Student: The target is the protein component of ribonuclease P from Chloroflexota. What is its binding site like?

Tutor: It is a hydrophobic strand surface bordered by helices and loops rich in arginine and lysine. All structures and binding outcomes here are computed, not measured.

Student: Here is the target: MQKRFRLTRTDDFKRVRQTGKSFAHPLVVLVIQAHDSKEHLKIGITAGKTVGIAVHRNRAKRLLREAMRMLIPNIASGYDLILVARQKLVTASLTDTRSALINLFQRANLLTKLDD

And the starting design, a 74-residue minibinder: MSDLSDEEKLEILAAFFDIREMLENGMSKEEIVDTMLKLGGFSKKQVRRILAAALKGEAPRGFKEFWKLIEKAQ

Here is the predicted structure of the unmutated complex.
Amino acid sequence: MQKRFRLTRTDDFKRVRQTGKSFAHPLVVLVIQAHDSKEHLKIGITAGKTVGIAVHRNRAKRLLREAMRMLIPNIASGYDLILVARQKLVTASLTDTRSALINLFQRANLLTKLDD
Amino acid sequence: MSDLSDEEKLEILAAFFDIREMLENGMSKEEIVDTMLKLGGFSKKQVRRILAAALKGEAPRGFKEFWKLIEKAQ
């Protein structure tokens, strides 16, 4: 995932946590918050502690970053997003991870046309 | 729980949904606590509080409502 889309500031995580809507999938939780700038899109990725040891946490985060890299062109701008890996993501494929994210973005009404 | 970082609070949200799934799959409270302690990352007190929140109600629509549910749980 390109660095310009990464949500990295602690204060940004706090803002999304305090006011964001949440959507759950068996593999990942999505938290979203609208941003004042309609061109803005930043994505934070973390792994829940139930994911386990550091190797598993890093794998889960890498899976999410790679799946997001492919999906960013299809995501509506104007939002801050946080993805929280759940325990089951540790054993998921990239295909399963992408499907989970598509499900979440559809439910959040953030998915633009995929056939475009 | 009152001095947690924002990232830690989001990790609790993920754990909340993990525990709800364990409950839906028929795991007992003792089995859930043991499982969560083996996975690590939370104290027994934290696990019991998250479990209590999961037992009380529906999935919250947003993080603010979720955190209120955690704060009420004992």
């Amino acid at each position: 995932m390109q660095k310009r889309f990464r949500l990295t500031r602690t204060d940004d995580f706090k803002r999304v946590r305090q006011t964001g809507k949440s959507f759950a999938h068996p593999l990942v939780v999505l938290v979203i918050q609208a941003h004042d700038s309609k061109e803005h899109l930043k994505i934070g990725i973390t792994a829940g502690k139930t994911v386990g040891i550091a190797v598993h946490r890093n794998r889960a985060k890498r899976l999410l970053r790679e799946a997001m890299r492919m999906l960013i062109p299809n995501i509506a701008s104007g939002y801050d997003l946080i993805l929280v890996a759940r325990q089951k993501l540790v054993t998921a494929s990239l295909t399963d991870t992408r499907s989970a994210l598509i499900n979440l973005f559809q439910r959040a009404n953030l998915l633009t046309k995929l056939d475009d | 729980m009152s001095d947690l970082s924002d990232e830690e609070k989001l990790e609790i949200l993920a754990a909340f949904f993990d525990i709800r799934e364990m409950l839906e799959n028929g795991m007992s409270k003792e089995e859930i606590v043991d499982t969560m302690l083996k996975l690590g990352g939370f104290s027994k007190k934290q696990v019991r509080r998250i479990l209590a929140a999961a037992l009380k109600g529906e999935a919250p629509r947003g993080f603010k409502e979720f955190w209120k549910l955690i704060e009420k749980a004992q």

The first step is D18N. Binder D18, in helix 1, hydrogen-bonds to target T50 and forms a salt bridge with R86. Any binding penalty?

Tutor: Yes, a predicted penalty. The variant has no reliable pose, but a neutral amide presumably cannot replace the charge pairing with R86.

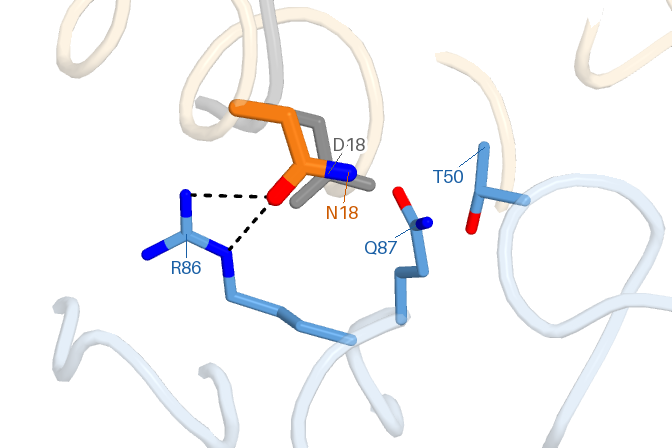
D18N, with the old side chain gray, the new one orange, and target T50, R86 and Q87 blue. The close-ups each come from a single predicted structure, whose polar contacts are dashed; a bond that most other predictions lack is treated as absent in the text.

Student: Binder loop residue G62 only grazes target G20, K21 and S22. How does G62D rank against the running best?

Tutor: They look equivalent in the predictions. Aspartate brushes the same residues, apparently adding nothing useful.

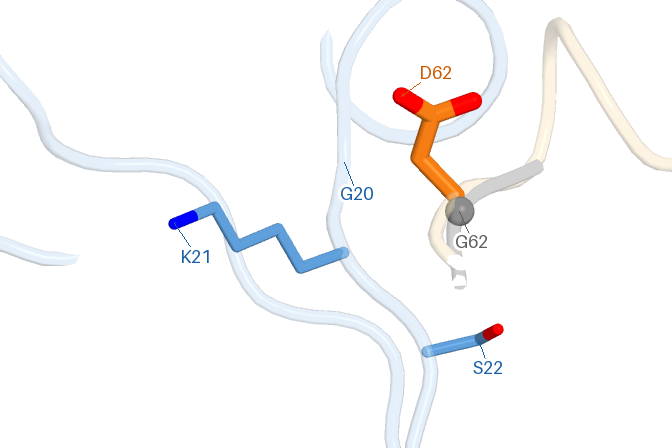
G62D beside target G20, K21 and S22.

Student: In that loop, binder R61 shares a backbone-to-backbone hydrogen bond with target S22. Does R61Q improve binding?

Tutor: No, predicted binding stays about the same. The pose is uncertain, so we cannot tell whether that bond survives.

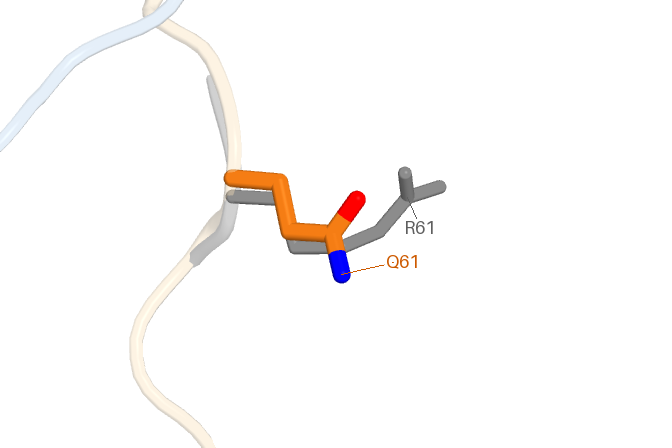
R61Q, with no target residue near enough to draw.

Student: Can R61K, at that same contact with target S22, be regarded as beneficial?

Tutor: No, it is computed to be inconsequential here. Lysine keeps the bond, which uses only main-chain atoms.

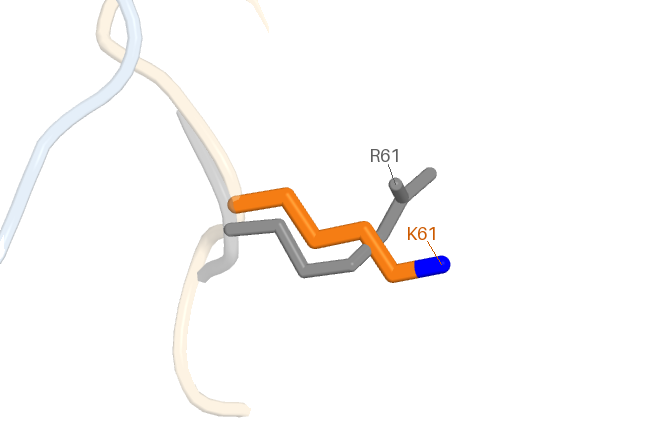
R61K, with no target residue close enough to show.

Student: Binder F17, in helix 1, rests against target A24 and V29, and its backbone hydrogen-bonds to R86. Does F17G strengthen binding?

Tutor: No, modelled binding gets weaker, and no dependable pose emerges. Glycine probably leaves that hydrophobic patch uncovered and may loosen the helix.

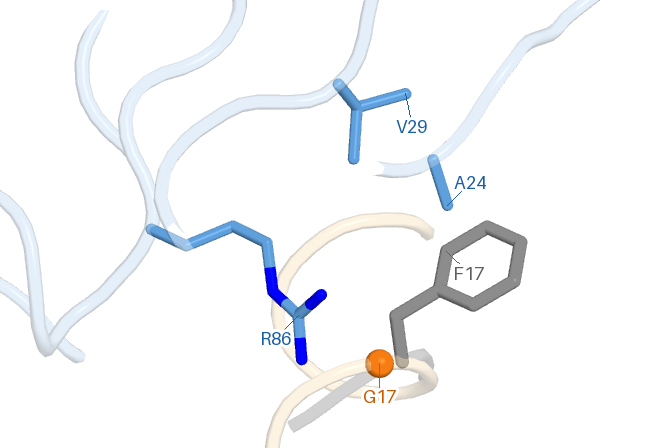
F17G laid onto the earlier design's pose, with target A24, V29 and R86.

Student: Binder E11, in helix 1, lies against target G48 and K49 and forms a salt bridge with R57. Any penalty from E11R?

Tutor: Yes, a penalty is predicted. The new contacts are uncertain, but a positive side chain would plausibly be repelled by K49 and R57.

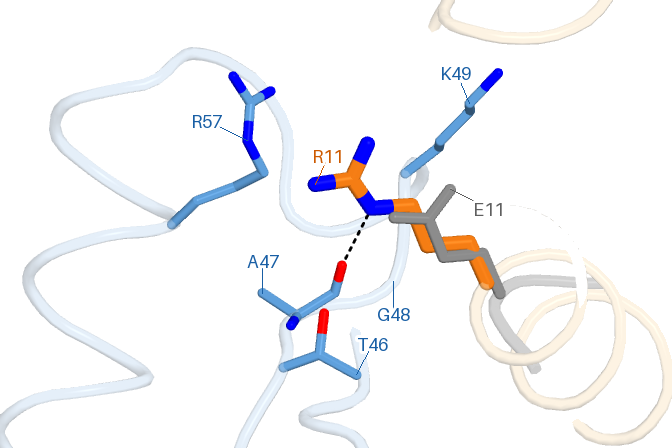
E11R near target T46, A47, G48, K49 and R57.

Student: R61A trims the binder residue whose backbone pairs with target S22. Which binds more strongly, this variant or the running best?

Tutor: Neither; they are predicted to be equivalent. The pose is unresolved, though the long side chain seems dispensable in this design.

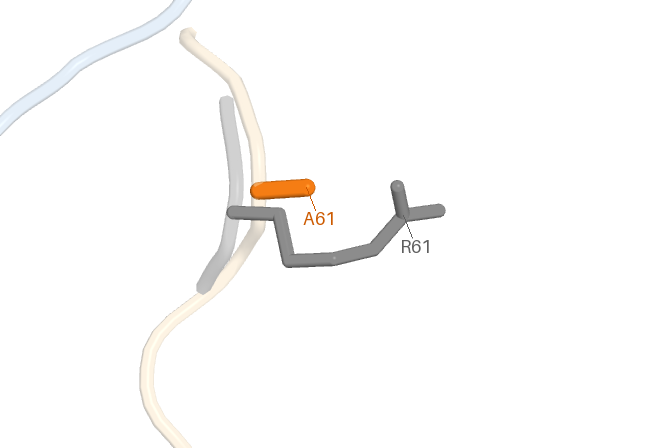
R61A, with no target residue within drawing range.

Student: Binder D6, in helix 1, touches target K14 and R17, forming a salt bridge with the latter. Does D6E make it bind better?

Tutor: No, computed binding hardly moves. Glutamate keeps the bridge and the K14 contact, while binder E7 loses its hydrogen bond to target T46. Keeping the charge may be what counts.

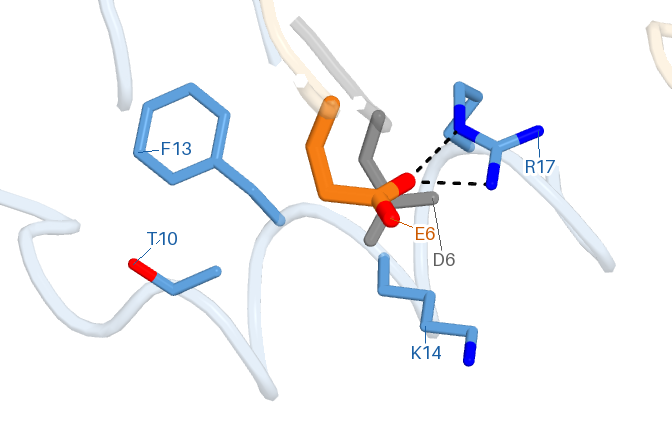
D6E with target T10, F13, K14 and R17.

Student: Binder F63, in helix 4, leans on target R17 and shares a backbone hydrogen bond with G20. Is F63M beneficial?

Tutor: Yes, the predicted benefit is large, and this becomes the running best. Methionine keeps the bond and nestles against target R17, Q18, G20 and V31. Binder K64 gains a backbone bond with target Q18, while binder W67 settles against R17 and hydrogen-bonds to its backbone. A flexible chain probably fits where the rigid ring cannot, letting the helix seat closer.

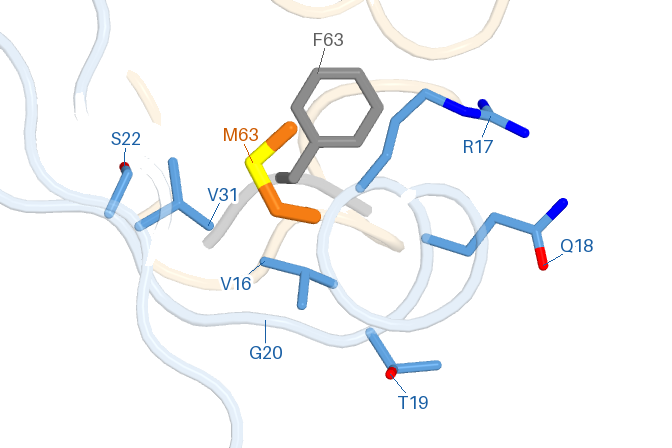
F63M among target R17, Q18, G20 and V31.

Student: With F63M carried forward, binder L10 in helix 1 contacts target R17 and I82. Does L10Y strengthen binding?

Tutor: No, expected binding is about the same, so leucine stays. Tyrosine touches target F13, R17, T46, I82 and V84 and hydrogen-bonds to the backbones of F13 and R17. The contacts don't explain why this brings no gain.

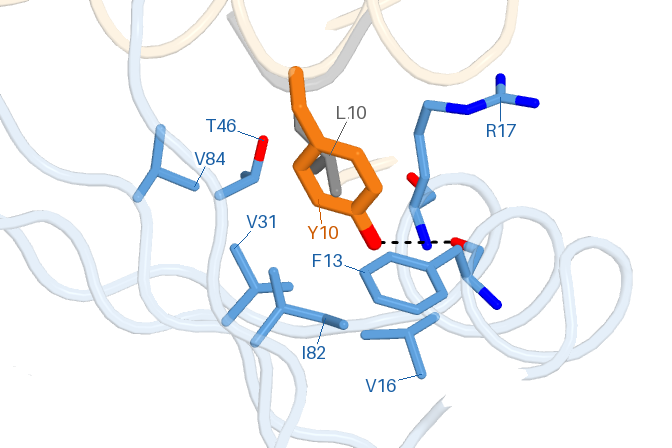
L10Y among target F13, R17, T46, I82 and V84.

Student: D6Y replaces the binder aspartate paired with target R17. Any binding penalty?

Tutor: Yes, the predictions show one. Tyrosine meets target V16 and I82 instead, and binder K9 and L10 lose contact with R17. The salt bridge may help hold that arginine against helix 1.

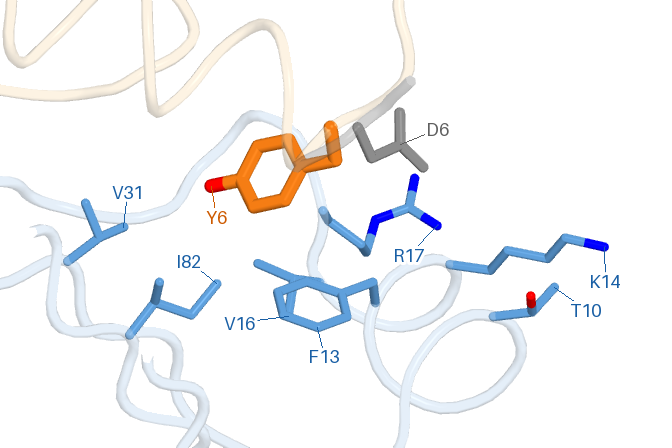
D6Y near target K14, V16, R17 and I82.

Student: Binder E21, in helix 1, forms salt bridges with target R86 and K88. Rank E21M against the running best.

Tutor: The running best is predicted to bind more strongly. Methionine still touches K88, but both bridges vanish, which likely explains the drop.

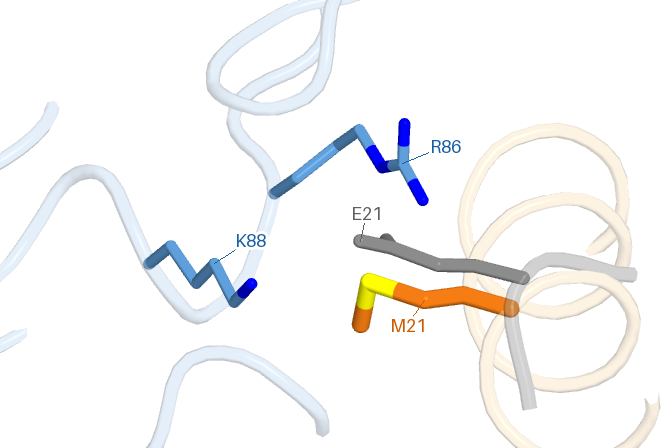
E21M beside target R86 and K88.

Student: R61K comes up again, now alongside F63M, with binder R61 still bonded to the backbone of target S22. Does it improve binding?

Tutor: No, this time it is modelled to bind worse. The backbone bond persists, so the contacts offer no explanation. A neutral swap need not stay neutral once its neighbours change.

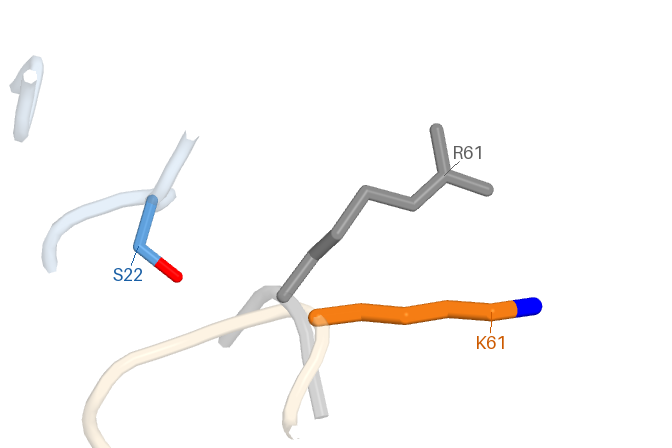
R61K beside target S22.

Student: Binder A14, in helix 1, lightly brushes target G48, V84 and R86. Can A14E be regarded as beneficial?

Tutor: No, it is predicted to be strongly detrimental, with no trustworthy pose. Despite the nearby arginine, there is probably too little room for glutamate, and burying a charge is costly.

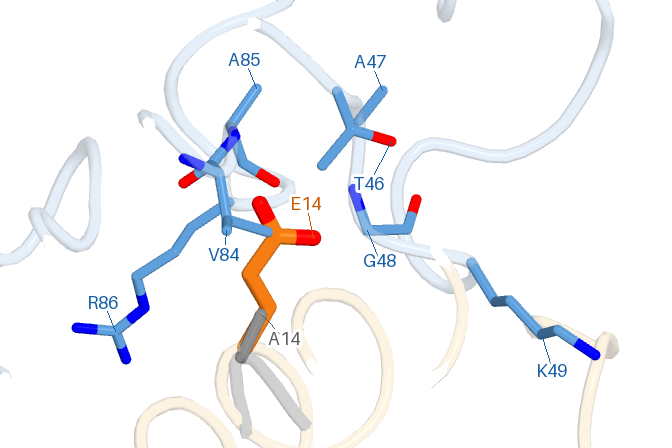
A14E laid onto the earlier design's pose, near target G48, V84 and R86.

Student: Binder M63 sits against target R17, Q18, G20 and V31. Does M63Y strengthen binding?

Tutor: No, computed binding gets far weaker. The variant cannot be placed reliably, but both tyrosine and phenylalanine trail methionine, suggesting that this spot suits aromatic rings poorly.

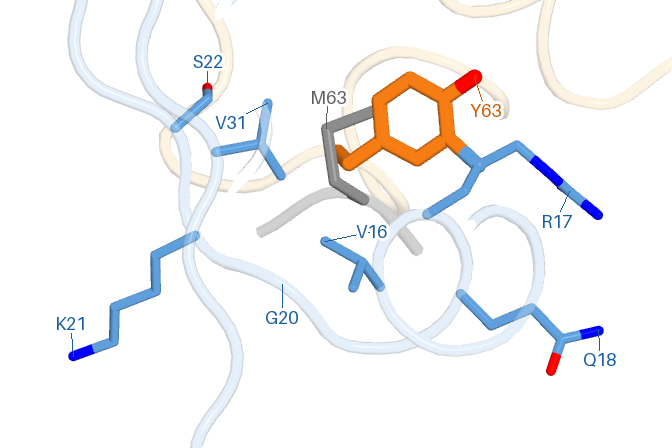
M63Y among target R17, Q18, G20 and V31.

Student: Binder L39, in helix 2, touches target T50. Any penalty from L39R?

Tutor: None; it is a large predicted bonus, and the swap joins F63M in the running best. Arginine lies against target Q87. Binder E11 gains hydrogen bonds to target T50 and the G48 backbone while leaving K49. Binder D18 loses its bond to T50, and binder M36 its contact there. The gain may come from this rearrangement, since the arginine itself forms no salt bridge with the target.

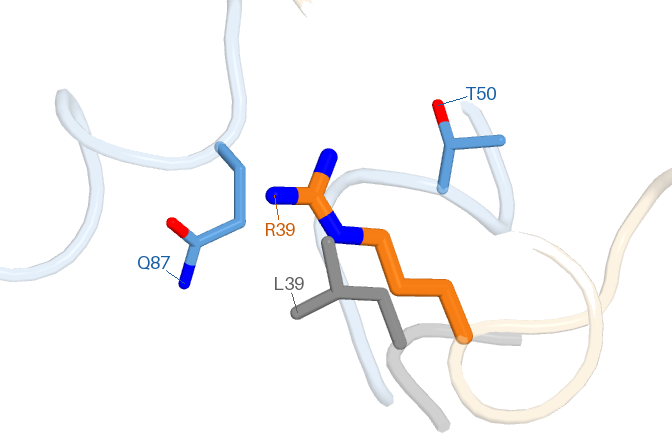
L39R with target T50 and Q87.

Student: So binder E11 now touches target G48 and hydrogen-bonds to its backbone and to T50. How does E11H rank against the running best?

Tutor: The variant appears stronger in the predictions and is kept. Histidine retains the G48 bond, hydrogen-bonds to target T46, and lies along T46, A47 and G48. Binder E7 also bonds to T46, while binder L10 and F17 gain contacts with target F13 and R86, respectively. A compact, mostly neutral polar ring may fit this stretch without the repulsion that arginine would meet.

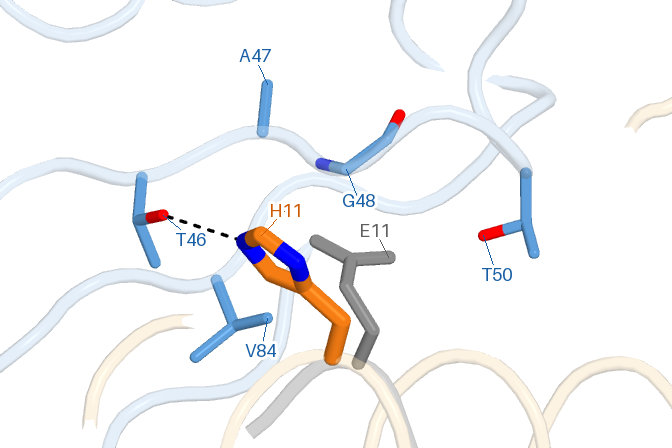
E11H with target T46, A47, G48, T50 and V84.

Student: Which design is best overall?

Tutor: The one carrying E11H, L39R and F63M. It is predicted to bind far better than the start, and its interface is modelled with confidence.

Its sequence is: MSDLSDEEKLHILAAFFDIREMLENGMSKEEIVDTMLKRGGFSKKQVRRILAAALKGEAPRGMKEFWKLIEKAQ

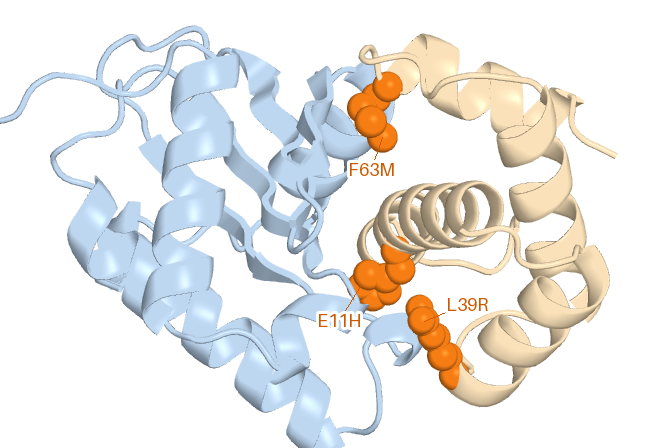
The final complex, with the target pale blue, the binder pale orange, and the side chains from E11H, L39R and F63M as orange spheres.

Student: What does this target want from a binder?

Tutor: The predictions favor a first helix with a hydrophobic middle and acidic ends. Binder L10, L13 and F17 cover target I82, V29 and A24. Binder D6 pairs with target R17, where glutamate also serves, and binder D18 and E21 engage the target's R86 and K88 patch. Binder position 14 appears to need a small side chain, and position 11 does best with histidine, bonding to target T46 and G48.

Beyond that helix, they favor arginine at binder 39, against target T50 and Q87 in the final model, and flexible methionine at 63, reaching target V31. Backbone bonds from binder 61, 63 and 64 to target S22, G20 and Q18 line that edge, and with M63 present, arginine is preferred to lysine at 61.

They disfavor removing the binder's acids at 6, 18 or 21, stripping the side chain from 17, or placing arginine at 11, glutamate at 14 or an aromatic ring at 63. And as L10Y shows, extra contacts alone need not improve predicted binding.